# Nanobody mutants against a nucleoside diphosphate kinase regulator

The target is the nucleoside diphosphate kinase regulator from Alphaproteobacteria.

Target sequence: MARTSRPPVTIASDTLDRLERLAEGAMARNPDLADRLLTELARARVLPPERMPEDVAGIGSAVTFRDETTGREQTVVLAWPEDADIAAGRASVLTPIGVALIGLRAGARFPWDTRAGETRELTVLAVGRADPVTPAA

Starting nanobody, numbered sequentially along the chain: QVQLVESGGGLVQAGDSLRLSCAASGRTDSLLVMGWFRQAPGKERERVASILVPGGGTDYADSVKGRFTISRDNAKRTLYLQMNTLKPEDTAVYYCAATTFSNKAYWGQGTQVTVSS

Backbone model:
Amino acid sequence: MARTSRPPVTIASDTLDRLERLAEGAMARNPDLADRLLTELARARVLPPERMPEDVAGIGSAVTFRDETTGREQTVVLAWPEDADIAAGRASVLTPIGVALIGLRAGARFPWDTRAGETRELTVLAVGRADPVTPAA
Amino acid sequence: QVQLVESGGGLVQAGDSLRLSCAASGRTDSLLVMGWFRQAPGKERERVASILVPGGGTDYADSVKGRFTISRDNAKRTLYLQMNTLKPEDTAVYYCAATTFSNKAYWGQGTQVTVSS
């Protein structure tokens, strides 16, 4: 049974140019990753920022995903490379997981290759803001 | 749909330690971020620490780095704040907070921490 292995990607128009420049700037140092990011951006649906769905992962989104084989869940925050912080769970968009998650909607399934060469299926469970909203005083 | 109840506040002396707890109940399977906030008299509420759920990434306000530790026990659905080397400026009402995947925020009623010199 054939399954769709590459979910739709939606990118805000105001971040698309920066993502493209970031990938182009990384081409000399990490050509495989840069090419993967450019490939995802080239197929992306582009919307103005005010039209972006709240459940689509962008820079600053907290994204929870699950490995469907193990049941393990993890939440990362997508970040520009200069804002990455492993201890805080902020993953650079210029990493394999960042390239895989950027622009995905909650419910999306995406492939993930283990170091053993197996392809696993991961599911985006949730996309939201990384910081709590302060209640009115 | 999520209820948060803090405990563990009290009156302590500068240099003491205190551990706050926050019991979460209801639909906790949709939690994305939990955290501790505090509000001193006459000041705006400020973030103290946050933790990603699941995955456990943690972030701290500069004023508490190295002194406070946030942690979570998944089995007990309980969030903790270990506060060491307390100072009078840590005096505040401390609130547990959580955000769901739909960006809805939930807050506890708060617990008073008072640090005397």
């Amino acid at each position: 049974m054939a399954r769709t292995s590459r979910p739709p990607v939606t990118i805000a128009s105001d971040t698309l140019d920066r993502l493209e420049r970031l990938a182009e700037g990384a081409m000399a140092r990490n050509p495989d990753l840069a090419d993967r990011l450019l490939t995802e951006l080239a197929r992306a649906r582009v919307l103005p920022p005010e039209r972006m769905p709240e459940d689509v992962a962008g820079i600053g989104s907290a994204v929870t995903f699950r490995d469907e084989t193990t049941g393990r869940e993890q939440t990362v925050v997508l970040a520009w490379p200069e804002d990455a912080d492993i201890a805080a769970g902020r993953a650079s968009v210029l990493t394999p997981i960042g390239v895989a998650l950027i622009g995905l909607r909650a419910g999306a399934r995406f492939p993930w290759d283990t170091r053993a060469g197996e392809t696993r299926e991961l599911t985006v469970l949730a996309v939201g803001r990384a910081d709590p909203v302060t209640p009115a005083a | 749909q999520v209820q948060l109840v803090e405990s563990g506040g009290g009156l302590v002396q500068a240099g003491d330690s205190l551990r706050l707890s926050c019991a979460a109940s209801g639909r906790t399977d949709s939690l994305l971020v939990m955290g501790w906030f505090r509000q001193a008299p006459g000041k705006e509420r400020e973030r103290v620490a946050s933790i990603l759920v699941p995955g456990g990434g943690t972030d701290y306000a500069d004023s508490v780095k190295g002194r406070f530790t946030i942690s979570r026990d998944n089995a007990k659905r309980t969030l903790y704040l270990q506060m060491n080397t307390l100072k009078p400026e840590d005096t505040a009402v401390y609130y547990c907070a959580a955000t769901t995947f739909s960006n809805k925020a939930y807050w506890g009623q708060g617990t008073q921490v008072t640090v005397s010199s």

All structures and binding effects here are computed, not measured.

## 1. Asp59 to Trp

With Asp59 to Trp, predicted binding comes out weaker than for the parent, the best design so far. In the nanobody's CDR2, Asp59 rests against target Ala88 and forms a salt bridge with target Arg90. Trp cannot supply that charge, which may explain why the mutant has no reliable pose.

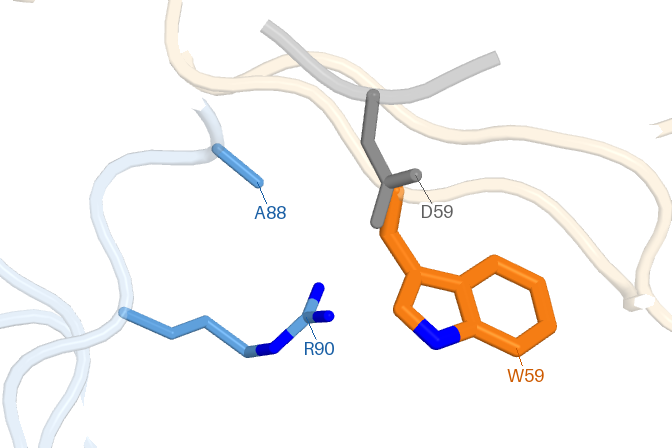
Asp59 to Trp near target Ala88 and Arg90, with the old side chain gray, the new one orange and target residues blue. In every panel, a dashed line is a polar contact in that particular model; the description keeps to bonds found in a majority of the models.

## 2. Phe101 to Arg

The Phe101 to Arg mutant is predicted to be a far better binder than the parent. In CDR3, Phe101 lies against target Ala126. Arg keeps that contact and adds a salt bridge to Glu73 on a target strand, the likely source of the gain. This mutant becomes the parent.

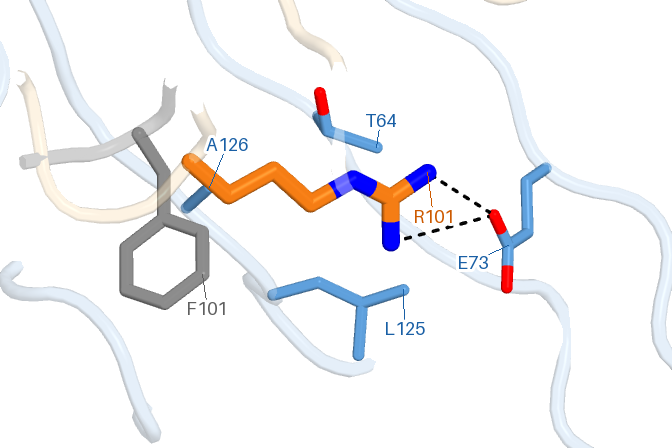
Phe101 to Arg with target Thr64, Glu73, Leu125 and Ala126.

## 3. Thr58 to Asp, Thr99 to Ala

For Thr58 to Asp with Thr99 to Ala, the predicted verdict is a large loss. Thr58 in CDR2 makes a backbone hydrogen bond with Ala87 on a target helix, while Thr99 in CDR3 only grazes target Arg129, Asp131 and Pro132. No dependable pose emerges, and neither mutation can be singled out.

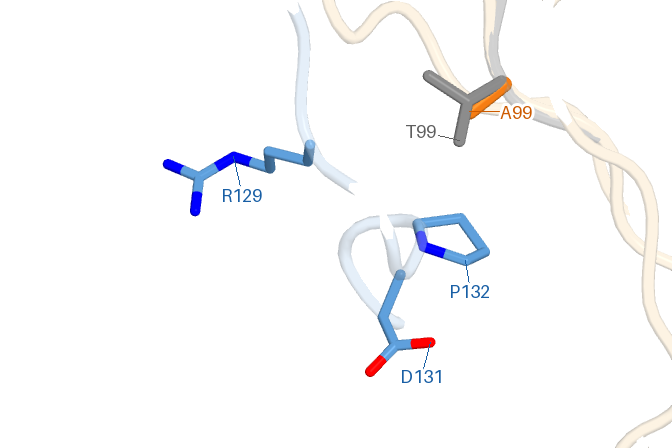
Thr99 to Ala, laid onto the parent's pose, by target Arg129, Asp131 and Pro132.

## 4. Thr58 to Val, Arg101 to Lys

Carrying Thr58 to Val and Arg101 to Lys, the modelled complex appears less stable than the parent's. Val58 keeps the backbone bond to target Ala87, and Lys101 still pairs with target Glu73 and touches Ala126. The contacts do not explain the drop.

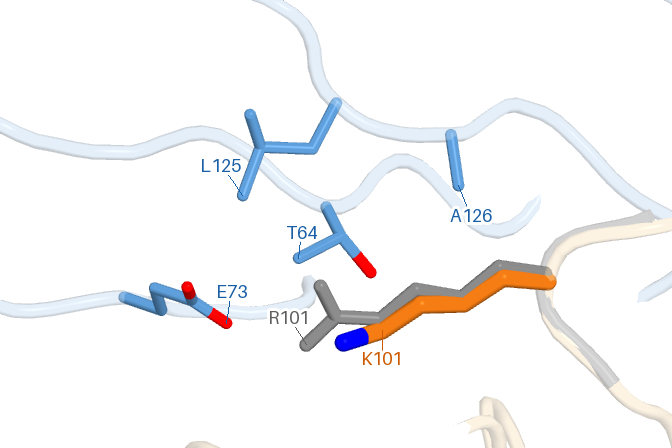
Arg101 to Lys with target Thr64, Glu73, Leu125 and Ala126.

## 5. Leu52 to Ile

With Leu52 to Ile, predicted binding comes out far weaker than for the parent. Leu52 in CDR2 sits against target strand residues Thr75, Val76, Val77 and Gly89, whereas the mutant's placement is uncertain. Ile is just as hydrophobic but branches nearer the backbone, so shape probably matters here.

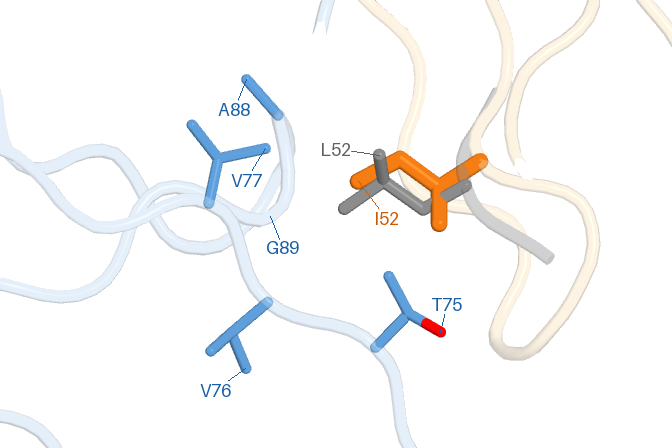
Leu52 to Ile by target Thr75, Val76, Val77 and Gly89.

## 6. Thr58 to Asn, Ala105 to Ser

The mutant combining Thr58 to Asn and Ala105 to Ser is predicted to bind better than the parent. Asn58 retains the backbone bond to target Ala87. In CDR3, Ala105 touches only target Pro132, while Ser also reaches Val133 and hydrogen-bonds to its backbone.

Elsewhere, nanobody Thr99 gains a hydrogen bond to the backbone of target Arg129, and nanobody Pro54 loses one of its bonds to target Thr75. The new hydroxyl at 105 plausibly helps, but the credit belongs to the pair. Both mutations carry forward into the new parent.

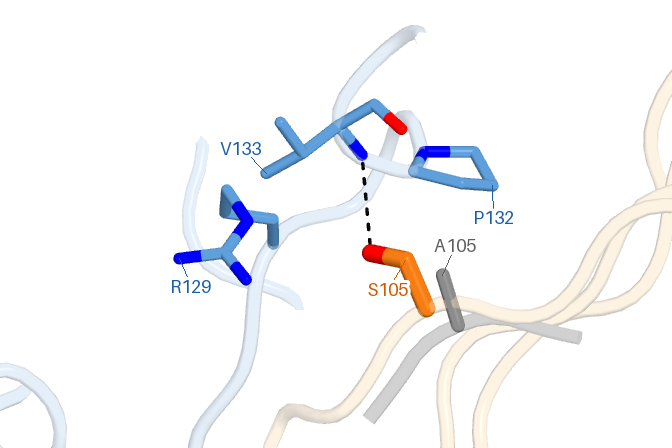
Ala105 to Ser with target Arg129, Pro132 and Val133.

## 7. Leu32 to Phe, Asp59 to Tyr

For Leu32 to Phe with Asp59 to Tyr, the predicted verdict is a large loss. Leu32 in CDR1 nestles against target Ala62 and Gly128, and the mutant cannot be placed reliably. Tyr59, like Trp59, lacks the charge to pair with target Arg90, though the bulkier Phe32 may also contribute.

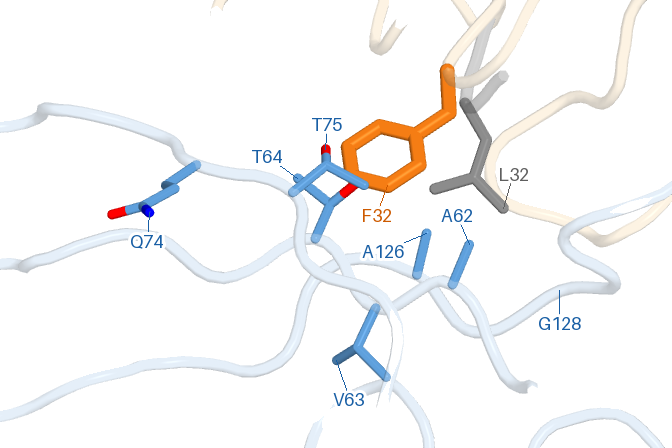
Leu32 to Phe, laid onto the parent's pose, near target Ala62, Val63, Ala126 and Gly128.

## 8. Thr99 to Glu

Carrying Thr99 to Glu, the modelled complex appears far less stable than the parent's. Thr99 hydrogen-bonds to the backbone of target Arg129, but Glu finds no consistent partner. Nanobody Asn103 also loses its contact with target Gly128 and a bond to the Arg129 backbone. A longer, charged side chain seems to unsettle this stretch of CDR3.

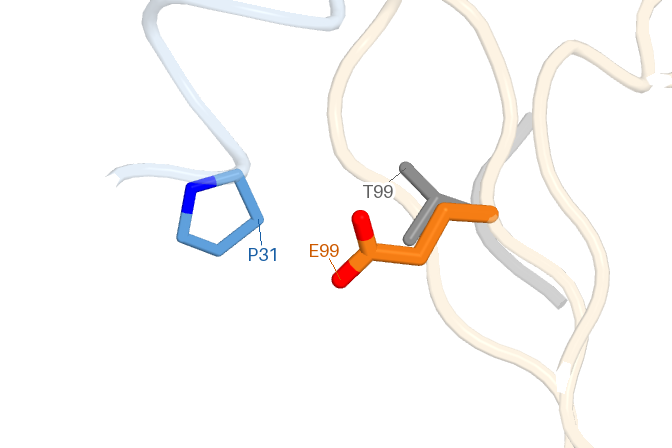
Thr99 to Glu, with the parent laid onto the mutant's pose and target Pro31 drawn.

## 9. Leu32 to Glu, Val33 to Ile

With Leu32 to Glu and Val33 to Ile, predicted binding comes out far weaker than for the parent, and the pose is unresolved. These CDR1 positions normally meet small target residues: Ala62 and Gly128 for Leu32, Ala130 for Val33. A charge on that nonpolar patch could be costly, as could the extra bulk at 33.

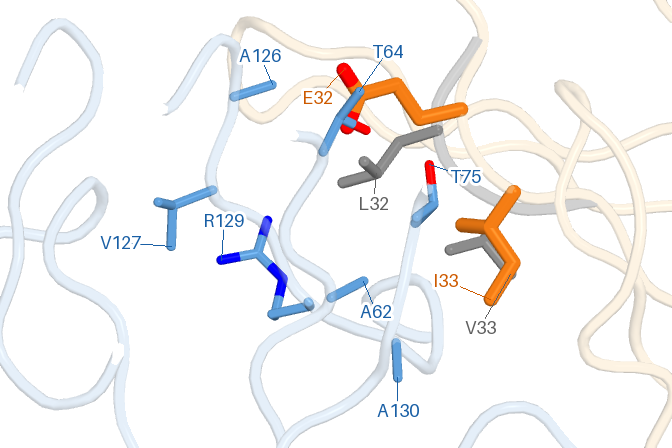
Leu32 to Glu and Val33 to Ile, laid onto the parent's pose, near target Ala62, Arg129 and Ala130.

## 10. Gly57 to Ser, Ser105 to Asn

The mutant with Gly57 to Ser and Ser105 to Asn is predicted to bind far worse than the parent. Gly57 in CDR2 only brushes the target, while Ser57 presses on target Ala88. Asn105 keeps the backbone bond to target Val133 but no longer packs against it.

Nanobody Thr99 picks up target Gly128, but Asn58 loses its bond to target Ala87, and Val33 and Ala97 lose touch with target Ala130 and Pro132, respectively. Either larger side chain could be nudging the nanobody out of place.

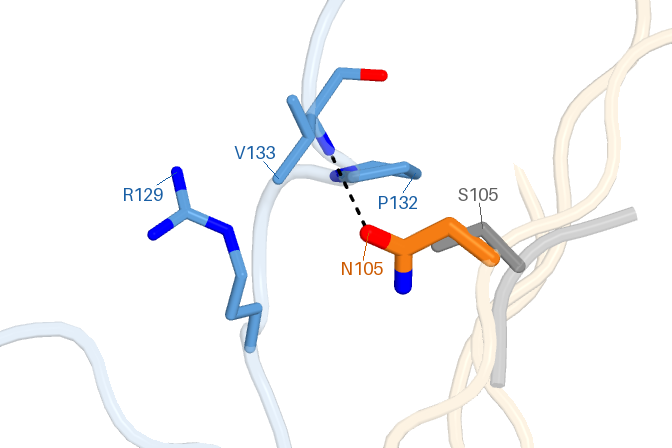
Ser105 to Asn with target Arg129, Pro132 and Val133.

## 11. Thr99 to Phe

For Thr99 to Phe, the predicted verdict is a large loss. Phe has no hydroxyl to bond with the backbone of target Arg129, and no trustworthy pose results. Together with Glu99, this suggests little room for a large side chain here.

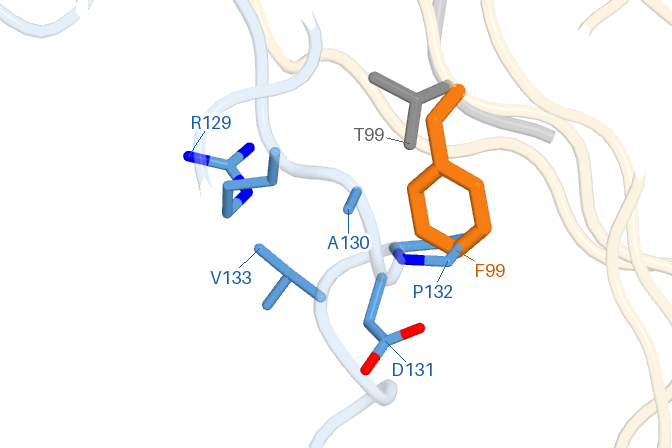
Thr99 to Phe, laid onto the parent's pose, beside target Arg129 through Val133.

## 12. Arg101 to Phe, Ser105 to Ala

Carrying Arg101 to Phe and Ser105 to Ala, the modelled complex appears far less stable than the parent's. Both mutations restore starting residues. Phe101 gives up the salt bridge to target Glu73 and merely skims Ala126 and Val127, while Ala105 loses its hold on target Val133.

Among other shifts, the salt bridge between framework Arg47 and target Asp131 disappears. The result fits the earlier gain from Arg101 but does not isolate Ser105.

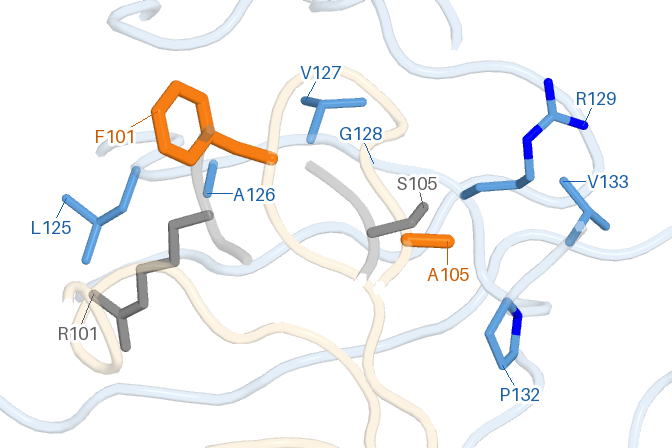
Arg101 to Phe and Ser105 to Ala near target Ala126, Val127, Pro132 and Val133.

## 13. Val33 to Phe

With Val33 to Phe, predicted binding comes out far weaker than for the parent. The ring keeps Val's contact with target Ala130 and adds Pro132. However, nanobody Leu32 loses target Ala62, and Arg47 loses its salt bridge to target Asp131. The added bulk probably displaces neighboring contacts.

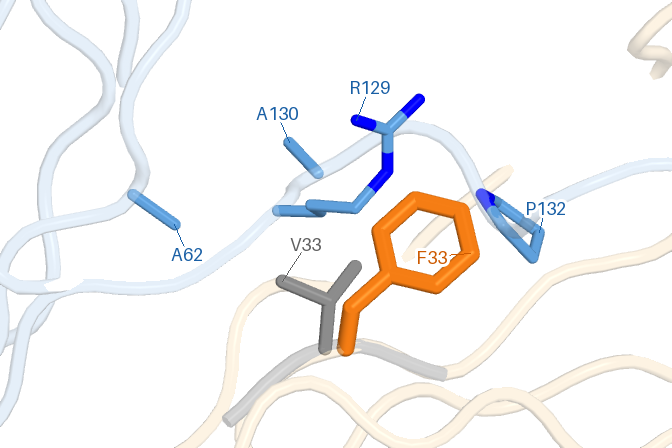
Val33 to Phe with target Ala62, Arg129, Ala130 and Pro132.

## 14. Arg101 to Lys

The Arg101 to Lys mutant is predicted to be a worse binder than the parent. Lys still touches target Ala126 but here misses the salt bridge to Glu73. Mutant 4 kept that bridge and also fell behind, so Arg's longer reach and broader charged group may make the pairing more secure.

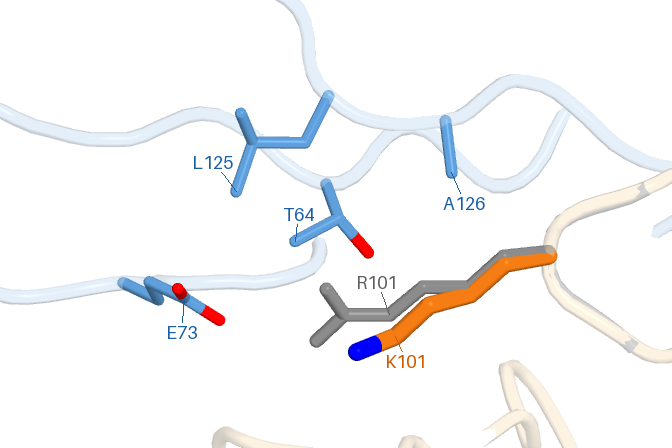
Arg101 to Lys near target Glu73 and Ala126.

## 15. Leu32 to Phe

For Leu32 to Phe alone, the predicted verdict is a loss. Phe extends Leu's contacts with target Ala62 and Gly128 to Val63, Ala126 and Val127. Nanobody Asn103 gains a hydrogen bond to target Glu54, but Thr99 loses its bond to the backbone of target Arg129. The ring may cover more surface at the expense of CDR3's fit.

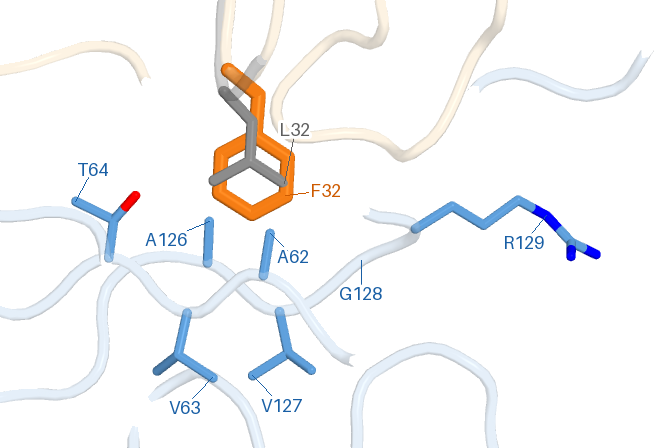
Leu32 to Phe with target Ala62, Val63, Ala126, Val127 and Gly128.

## 16. Leu52 to Ile, Gly55 to Ser

Carrying Leu52 to Ile and Gly55 to Ser, the modelled complex appears far less stable than the parent's. Ile52 loses target Val76, and position 55 remains marginal, grazing target Thr75 instead of Gln74. Nanobody Val53 and Pro54 lose their backbone bonds to Thr75, and Pro54 leaves target Glu73. New contacts from CDR3's Thr99 and Asn103 apparently cannot offset the loosened CDR2.

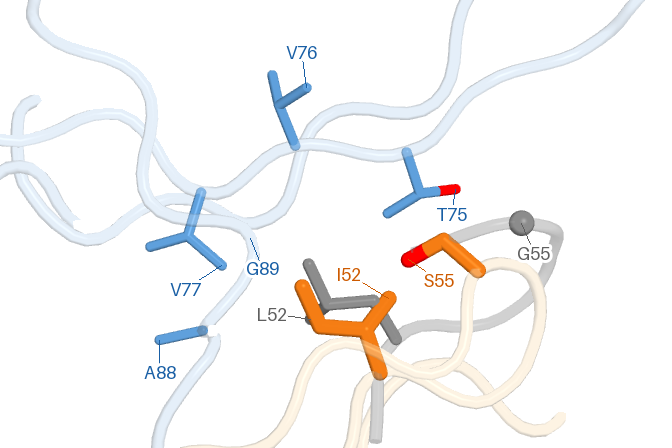
Leu52 to Ile and Gly55 to Ser near target Thr75, Val76, Val77 and Gly89.

## 17. Leu32 to Ala, Arg101 to Ile

With Leu32 to Ala and Arg101 to Ile, predicted binding comes out far weaker than for the parent, with no settled pose. Ala offers less surface to target Ala62 and Gly128, and Ile cannot form a salt bridge with target Glu73. Either could account for the drop.

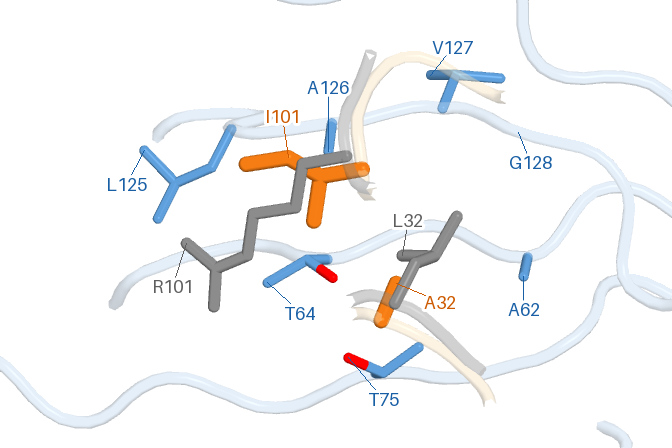
Leu32 to Ala and Arg101 to Ile, laid onto the parent's pose, near target Ala62, Ala126 and Gly128.

## 18. Leu52 to Ile, Ser105 to Gln

The mutant with Leu52 to Ile and Ser105 to Gln is predicted to bind worse than the parent. Gln105 preserves Ser's contacts with target Pro132 and Val133, including the hydrogen bond, but Ile52 retains only target Thr75. As in mutant 16, nanobody Thr99 and Asn103 gain contacts while Val53 and Pro54 lose their backbone bonds to Thr75. That recurrence points to Ile52 as the likelier cause.

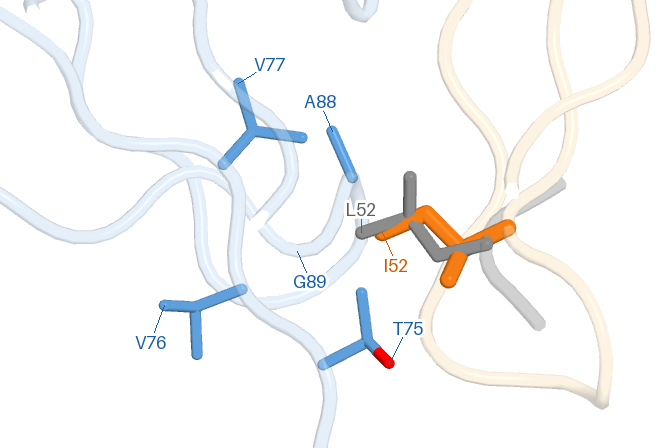
Leu52 to Ile with target Thr75, Val76, Val77, Ala88 and Gly89.

## What the target wants from a binder

The best design is mutant 6, which carries Thr58 to Asn, Phe101 to Arg and Ala105 to Ser. It has a confidently modelled interface and is predicted to bind far better than the starting nanobody.

Final sequence: QVQLVESGGGLVQAGDSLRLSCAASGRTDSLLVMGWFRQAPGKERERVASILVPGGGNDYADSVKGRFTISRDNAKRTLYLQMNTLKPEDTAVYYCAATTRSNKSYWGQGTQVTVSS

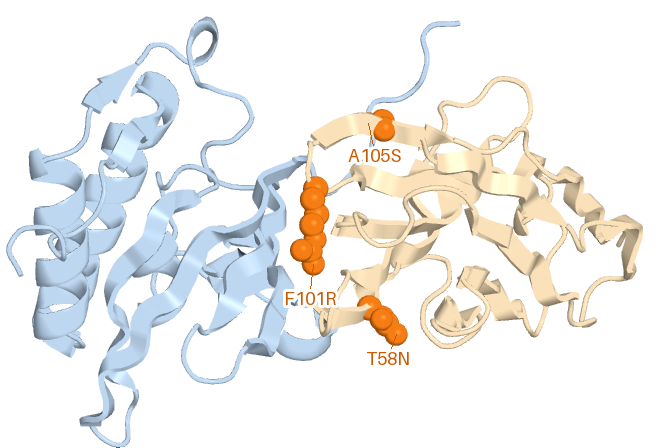
The final complex, with the target pale blue, the nanobody pale orange and the mutated side chains as orange spheres.

The predictions favor charge partners at the target's strands: nanobody Arg101 for Glu73, the clearest single gain, and Asp59 for Arg90. They also favor aliphatic side chains of the original shape, with Leu52 against target Thr75 to Val77, Leu32 against Ala62 and Gly128, and Val33 against Ala130.

Along the target's C-terminal loop, small hydroxyl side chains fare best, with nanobody Thr99 and Ser105 bonding to the backbones of Arg129 and Val133. Ser105's benefit is seen only together with Asn58. Nanobody Asn103 and framework Phe37, Arg45, Arg47 and Trp107 also hold this loop but are untested.

The predictions argue against aromatic rings at nanobody positions 32, 33, 59 and 99, Glu at 99, Ile at 52, and even Lys in place of Arg101. Extra contacts do not appear to help when they cost existing salt bridges or hydrogen bonds to the target's backbone.